# Mutational analysis of a minibinder against a 2'-5' RNA ligase family protein

The target was a 2'-5' RNA ligase family protein from Bacteroidota.

Target sequence: MARKRYYIACIPKEPLYNQIFEEQRYLQTAYGLKAMFNSPPHITLHRPFEWEEHKEDVLMQMLGSFKLNAPIDLKLNGYDGFPKRVFYIRVAPCDILNETYFMLRSHVRINLGLTNEFSNAYGFKPHITLAFRDLKPRQYDAIITEFANKVFAATFHVNELSLLKHHTVWTSIYTFGNPNTHSL

Starting binder sequence: DDDDDVTPEELLAYMKWRGVSIDDIPEAELLRRAKAFIEQADDLGVLGDRGLSEAELDRLADEFAAFLKRQR

Folding the sequences together gives this model.
Amino acid sequence: MARKRYYIACIPKEPLYNQIFEEQRYLQTAYGLKAMFNSPPHITLHRPFEWEEHKEDVLMQMLGSFKLNAPIDLKLNGYDGFPKRVFYIRVAPCDILNETYFMLRSHVRINLGLTNEFSNAYGFKPHITLAFRDLKPRQYDAIITEFANKVFAATFHVNELSLLKHHTVWTSIYTFGNPNTHSL
Amino acid sequence: DDDDDVTPEELLAYMKWRGVSIDDIPEAELLRRAKAFIEQADDLGVLGDRGLSEAELDRLADEFAAFLKRQR
Repeated sequence: MARKRYYIACIPKEPLYNQIFEEQRYLQTAYGLKAMFNSPPHITLHRPFEWEEHKEDVLMQMLGSFKLNAPIDLKLNGYDGFPKRVFYIRVAPCDILNETYFMLRSHVRINLGLTNEFSNAYGFKPHITLAFRDLKPRQYDAIITEFANKVFAATFHVNELSLLKHHTVWTSIYTFGNPNTHSL
Repeated sequence: DDDDDVTPEELLAYMKWRGVSIDDIPEAELLRRAKAFIEQADDLGVLGDRGLSEAELDRLADEFAAFLKRQR
């Protein structure tokens, strides 16, 4: 049976989605970068994993039993980078998001048999990638210089999580975790 | 001419950026943890736009694990 790749993320809603997407398009126009377009704008909560495609309904059912305790308001604050490989929008520290990460990791491990191989081995550093995989060191240096005095400030409202599936690019195929879904 | 070889120093910097302490890794687990960390970094695109082969991953994991042992 075919195995496909999936990951779980927070995807911003409009107008924030387009605000971030336009930052990415600027980098494409100015620097020729395009690897970030293989996904929508997002914060990753669970790294990519494989699953049998014919059991995709089981995956969705088990994820659908996961609920956020409450909606989360994340502060986006400026730009940062991991030299000279990743350029991103900063996410301010948020204990509720960290708790959500651990709850989701536990839920996925228990109900789907998926593991984040070490309980704390990889850390959790939420961020919104603007450039990564195809970013060259000279481009990184130029971008850091250009963006040194630019500001980005927004609130990222999270009331659901997205399951993304890879075909040619990553697309959201299922949303879940809304704390109010049982009221409907 | 675009040799973007990943060094153990870069991998340690990324590990610290993620908030992972090298002092918390038991000696007996260094190789396994190093390999898993490199796999995650590659999957996230941190190591460039080409993927690592299994042979490259094993070689880099051995090198990184030995490097981490020396840092402690």

All structures and binding outcomes below were predicted by computation, and none was measured in an assay.

## Candidate 1

Following Arg18Lys + Val20Met + Leu47Arg + Gly48Asn, the complex was predicted to be less stable than with the starting binder, which remained the template. Binder Arg18 had hydrogen-bonded to the backbone of target Tyr122 and Gly123, and binder Val20 had rested against target Ala121 and Tyr122. No reliable pose emerged, but the new Arg47 may have repelled target Arg85.

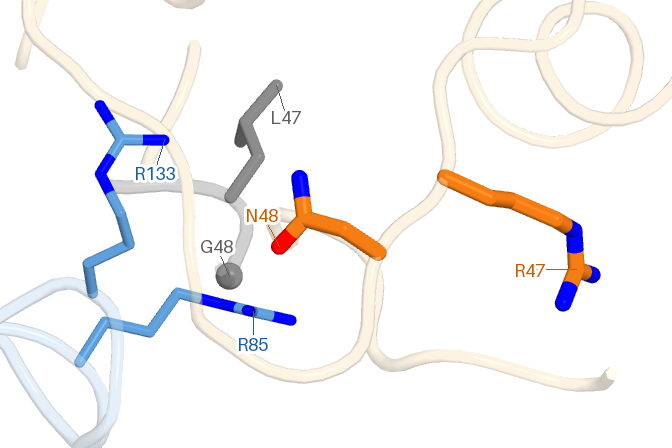
Leu47Arg + Gly48Asn overlaid on the template pose near target Arg85 and Arg133, with old side chains gray, new ones orange and target residues blue. Here and below, any dashes link polar atoms that lie close in one sampled model; some don't hold up in repeat predictions, and the text doesn't count them.

## Candidate 2

According to the model, Tyr14Arg + Ala36Thr likely diminished binding. In the template, Tyr14 lay against target Phe82 and Ala36 against target Phe118. Both mutations put more polar groups beside aromatic rings, but the mutant could not be placed with confidence and the cause remained unresolved.

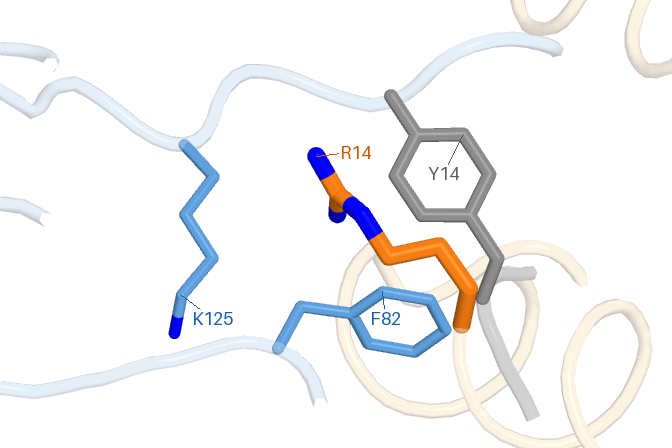
Tyr14Arg overlaid on the template pose, with target Phe82 and Lys125.

## Candidate 3

The Arg32Gln + Asp42Asn mutant was computationally classed as affinity-reducing. In the binder's second helix, Arg32 had no persistent partner and Asp42 only grazed target Arg133. These sparse contacts did not explain the result, and the mutant's pose was uncertain.

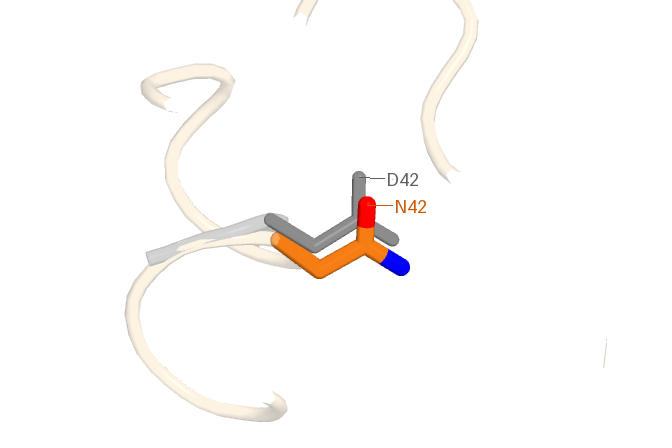
Asp42Asn overlaid on the template pose, with no target residue near enough to draw.

## Candidate 4

With Val6Gln + Leu47Asp, the modelled complex was less stable. Both binder loop residues had lain near target Arg85, Val6 marginally and Leu47 through a backbone hydrogen bond. Although aspartate can pair with arginine, no dependable pose was obtained, perhaps because the hydrophobic side chains had supported the binder's local shape.

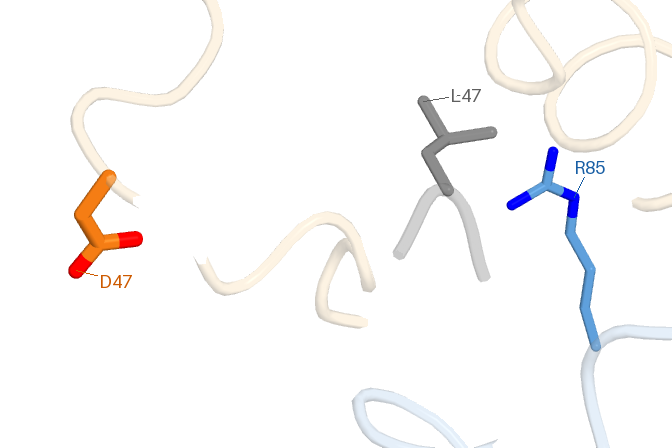
Leu47Asp overlaid on the template pose beside target Arg85.

## Candidate 5

The model suggested that Glu10Ser + Arg33Gln + Gly45Leu weakened binding. Binder Glu10 had formed a salt bridge with target Arg85, whereas binder Arg33 and Gly45 made only glancing contacts. Loss of that charge pair or of glycine's flexibility could have contributed, although the mutant's placement was unresolved.

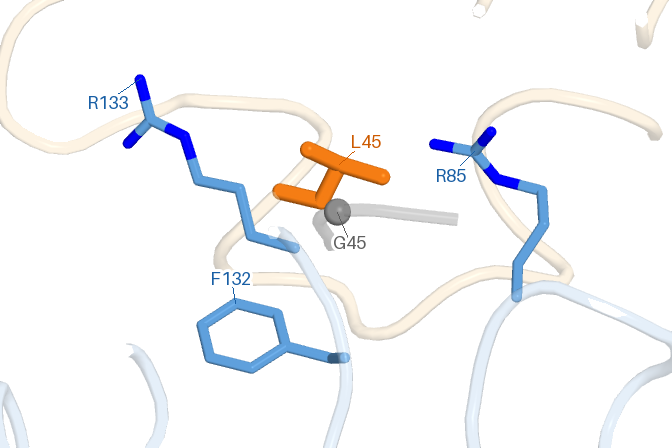
Gly45Leu with target Arg85, Phe132 and Arg133.

## Candidate 6

Arg18Met + Arg33Phe + Asp43Glu + Asp49Glu was predicted to be strongly affinity-enhancing and became the template. At the end of the first helix, Met18 traded arginine's hydrogen bonds for packing against target Gly123 and a main-chain hydrogen bond with target Phe124. Binder Phe33 met target Phe118 and Ala121, and binder Ile25 also reached Phe118, forming a hydrophobic cluster.

Binder Glu43 preserved aspartate's contacts, including the salt bridge to target Arg5. The longer Glu49 kept its backbone bond to target Arg133 while adding contact with Asp134 and a salt bridge to Lys136. Both nonpolar packing and charge pairing plausibly helped, but no mutation was tested alone.

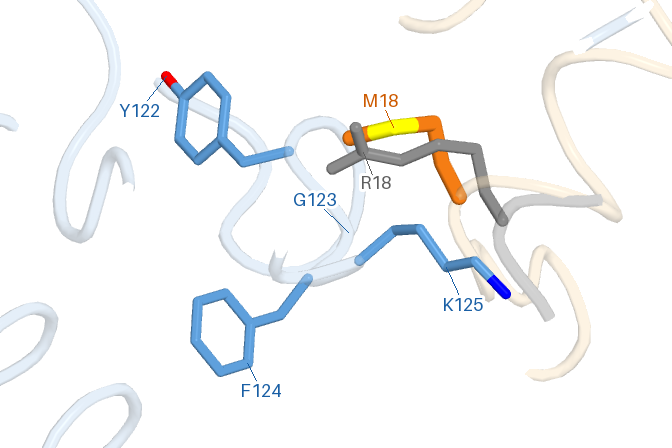
Arg18Met with target Tyr122, Gly123, Phe124 and Lys125.

## Candidate 7

After Glu10Trp + Tyr14Arg + Gly19Trp, the computed complex was far less stable. The mutations removed the acid paired with target Arg85, replaced the ring lying on target Phe82 and enlarged a loop glycine that had no lasting contact. Without a credible pose, the cause could not be assigned.

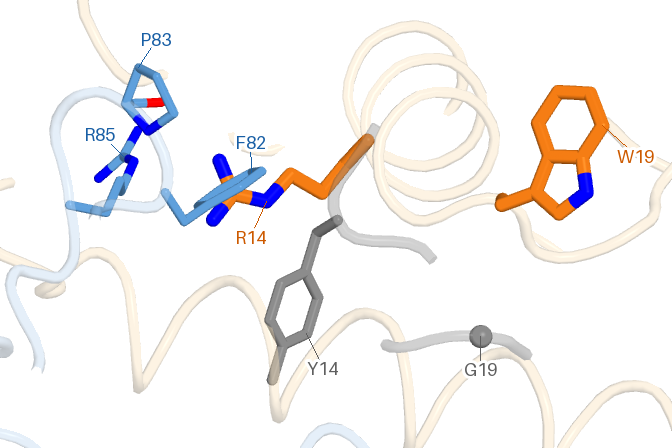
Gly19Trp + Tyr14Arg overlaid on the template pose, with target Phe82, Pro83 and Arg85.

## Candidate 8

By the model's estimate, Trp17Tyr + Met18Leu + Ile25Gln + Glu49Arg greatly diminished binding. Binder Trp17 had nestled among target Phe82, Tyr88 and Lys125, hydrogen-bonding to Tyr88. No pose was trustworthy, but tyrosine may have filled this site poorly, glutamine was a less hydrophobic partner for target Phe118, and arginine may have repelled target Lys136.

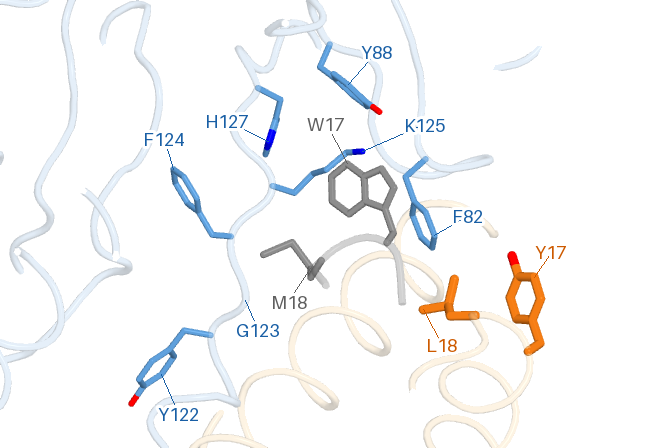
Trp17Tyr + Met18Leu overlaid on the template pose, with target residues including Phe82, Tyr88, Phe124 and Lys125.

## Candidate 9

The prediction classed Val6Asp + Phe33Lys + Glu43Asp as strongly affinity-reducing. Binder Phe33 had covered target Phe118 and Ala121, a nonpolar patch probably ill suited to lysine. Binder Val6 had been peripheral, and Asp43 had earlier made the same contacts as glutamate. Position 33 was therefore a plausible cause, though it was not isolated and the pose was undetermined.

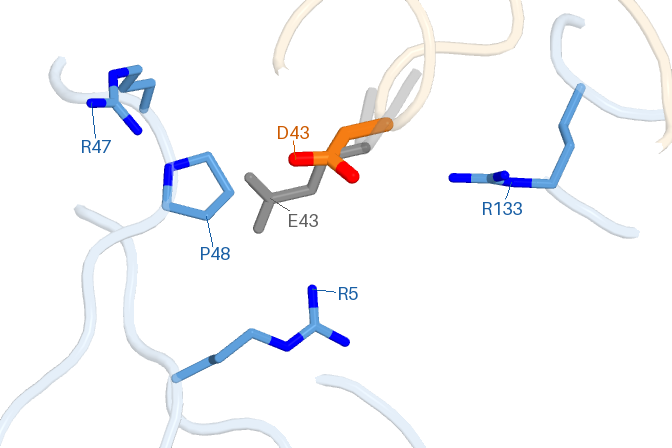
Glu43Asp overlaid on the template pose, with target Arg5, Arg47, Pro48 and Arg133.

## Candidate 10

Following Arg32Glu + Gln40Arg, predicted stability of the complex fell sharply. Binder Arg32 had bonded to the backbone of target Asn116 and leaned on Phe118, while binder Gln40 had hydrogen-bonded to target Arg47 and contacted Tyr122. Placing one arginine against another may have been repulsive, but no reliable structure was available to show this.

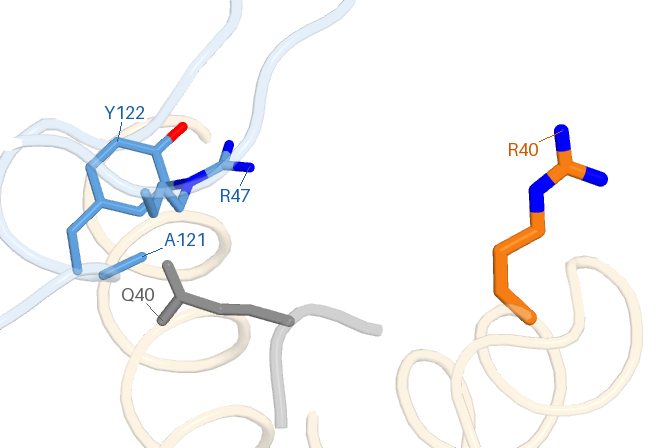
Gln40Arg overlaid on the template pose, with target Arg47, Ala121 and Tyr122.

## Candidate 11

The model indicated that Ala13Met + Glu29Leu + Gln40Phe + Glu49Ile likely weakened binding severely. Binder Ala13 and Glu29 had contacted target Phe82 and Phe118, respectively. The mutant had no well-defined pose, possibly because methionine crowded Phe82, or because nonpolar side chains at 40 and 49 could not keep the polar bonds to target Arg47 and Lys136.

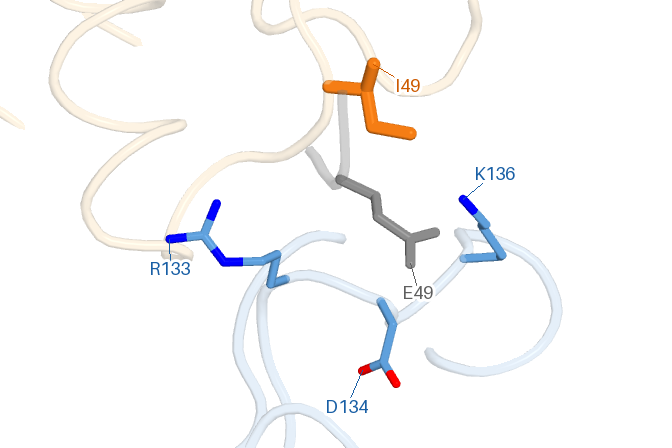
Glu49Ile overlaid on the template pose, with target Arg133, Asp134 and Lys136.

## Candidate 12

Glu10Asn + Ile25Ser was computed to be strongly affinity-reducing. Neither smaller, polar residue held a contact, so the salt bridge to target Arg85 and the isoleucine's packing with target Phe118 disappeared. The binder shifted, separating its Phe33 from Phe118 and its Met18 from target Phe124. New contacts with target Arg47 and Gly123 apparently did not compensate.

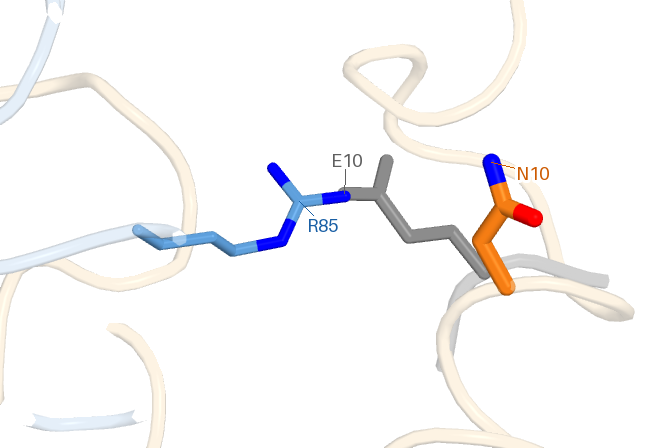
Glu10Asn beside target Arg85, with the template overlaid on the new pose.

## Candidate 13

With Val6Thr + Arg32Glu + Gly45Pro, the predicted complex was less stable. Binder Glu32 still touched target Phe118 but lacked arginine's hydrogen bond to the Asn116 backbone, and binder Pro45 met target Arg85. The pose moved, and binder Glu43 exchanged target Arg5 and Pro48 for His127 and Phe132, while binder Ile25 left Phe118. These losses may have outweighed the gains.

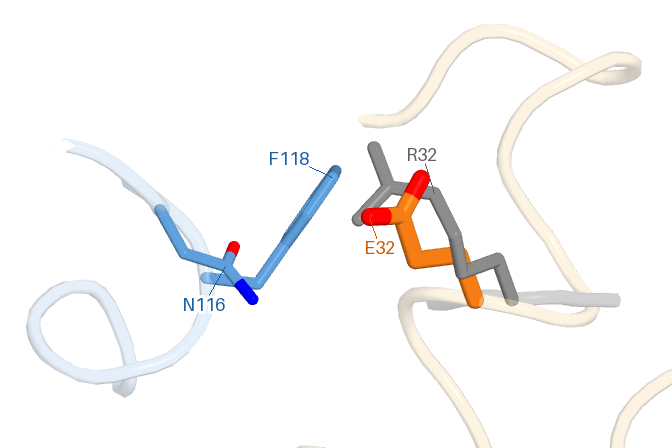
Arg32Glu with target Asn116 and Phe118.

## Candidate 14

According to the model, Gly19Trp + Leu44Asp likely enhanced binding, and this candidate replaced candidate 6 as the template. Binder Trp19 lay against target Phe124 and Lys125 and formed a main-chain hydrogen bond with Gly123. Binder Asp44 replaced leucine's contact with target Pro48 by a salt bridge to target Arg47, adding an acid beside a basic patch.

Elsewhere, binder Ser21 gained a backbone bond to target Ala121, while binder Met18 lost its bond to target Phe124. Either mutation, or both, could have accounted for the improvement.

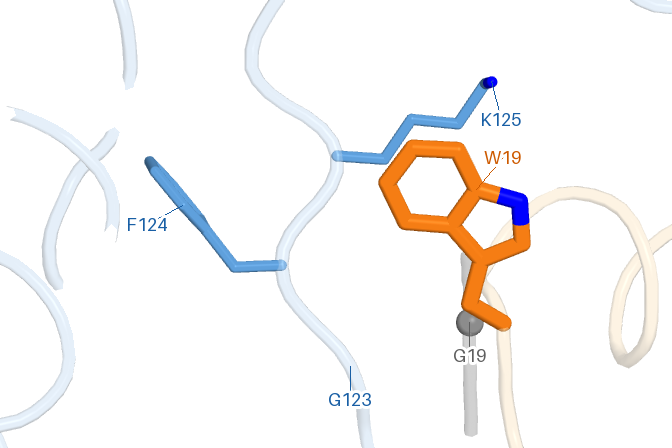
Gly19Trp with target Gly123, Phe124 and Lys125.

## Candidate 15

The Glu10Trp + Tyr14Arg + Ala36Thr mutant was classed by prediction as affinity-enhancing and became the template. Binder Trp10 gave up the salt bridge but spread over target Phe82 and Arg85 and hydrogen-bonded to the Pro83 backbone, suggesting that a large ring could replace the charge pair. Binder Arg14 and Thr36 retained contact with target Phe82 and Phe118, respectively, although binder Gln40 lost its hydrogen bond to target Arg47.

All three mutations had appeared in unfavorable candidates 2 or 7. This sequence differed from candidate 7 only by Leu44Asp + Ala36Thr, so the surrounding sequence evidently mattered.

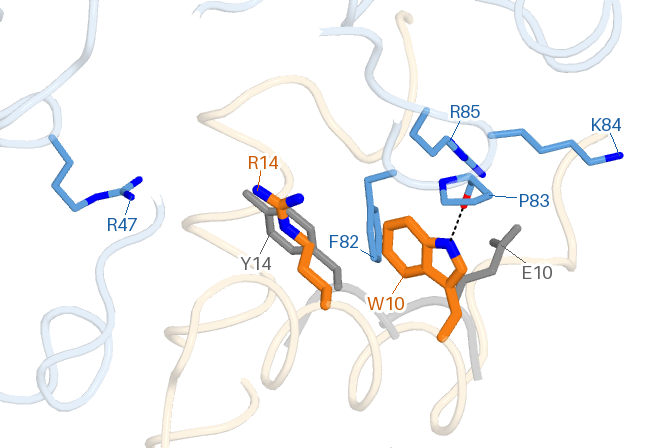
Glu10Trp + Tyr14Arg with target residues including Phe82, Pro83 and Arg85.

## Candidate 16

Following Trp17Phe + Glu43Arg + Glu49Ala, the modelled complex was far less stable. Binder Phe17, lacking the indole nitrogen, lost the hydrogen bond to target Tyr88 and no longer reached His127. Charge reversal at binder position 43 removed salt bridges to target Arg5 and Arg47, and neighboring Asp44 also lost its bridge. Binder Ala49 could not pair with target Lys136. Backbone bonds to target Arg133 survived, pointing to side-chain losses as the likely cause.

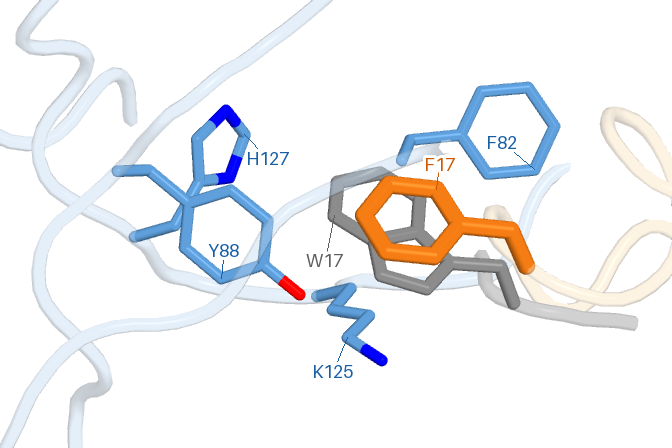
Trp17Phe with target Phe82, Tyr88, Lys125 and His127.

## Final design and target preferences

Candidate 15 was the best design and was predicted to bind far better than the starting binder. It combined the mutations of candidates 6, 14 and 15.

Final binder sequence: DDDDDVTPEWLLARMKWMWVSIDDIPEAELLRFAKTFIEQADEDGVLGERGLSEAELDRLADEFAAFLKRQR

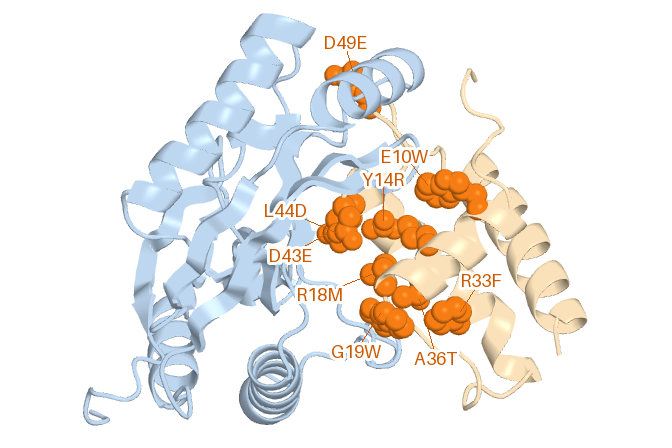
The final complex, with the target pale blue, the binder pale orange and side chains that differ from the start as orange spheres.

The predictions favored large nonpolar side chains at two aromatic patches. Binder Trp10 and Trp17 engaged the region around target Phe82 and Tyr88, each also supplying a hydrogen bond, with the small Ala13 between them. Binder Ile25 and Phe33 covered target Phe118. Between the patches, binder Met18, Trp19 and Val20 followed the target loop from Ala121 to Lys125.

The target's basic residues favored acids on the binder: Glu43 and Asp44 at target Arg5 and Arg47, and Glu49 at target Lys136. In the final model, binder Asp3 and Asp5 also paired with target Arg85, and backbone hydrogen bonds held target Arg85 and Arg133.

The predictions disfavored combinations that put arginine at binder positions 40, 43, 47 or 49, polar residues at 25, lysine at 33, smaller rings at 17 or small polar residues at 10. Because every candidate carried several mutations, these preferences were inferences, and mutations rejected in one combination sometimes formed part of a better design in another.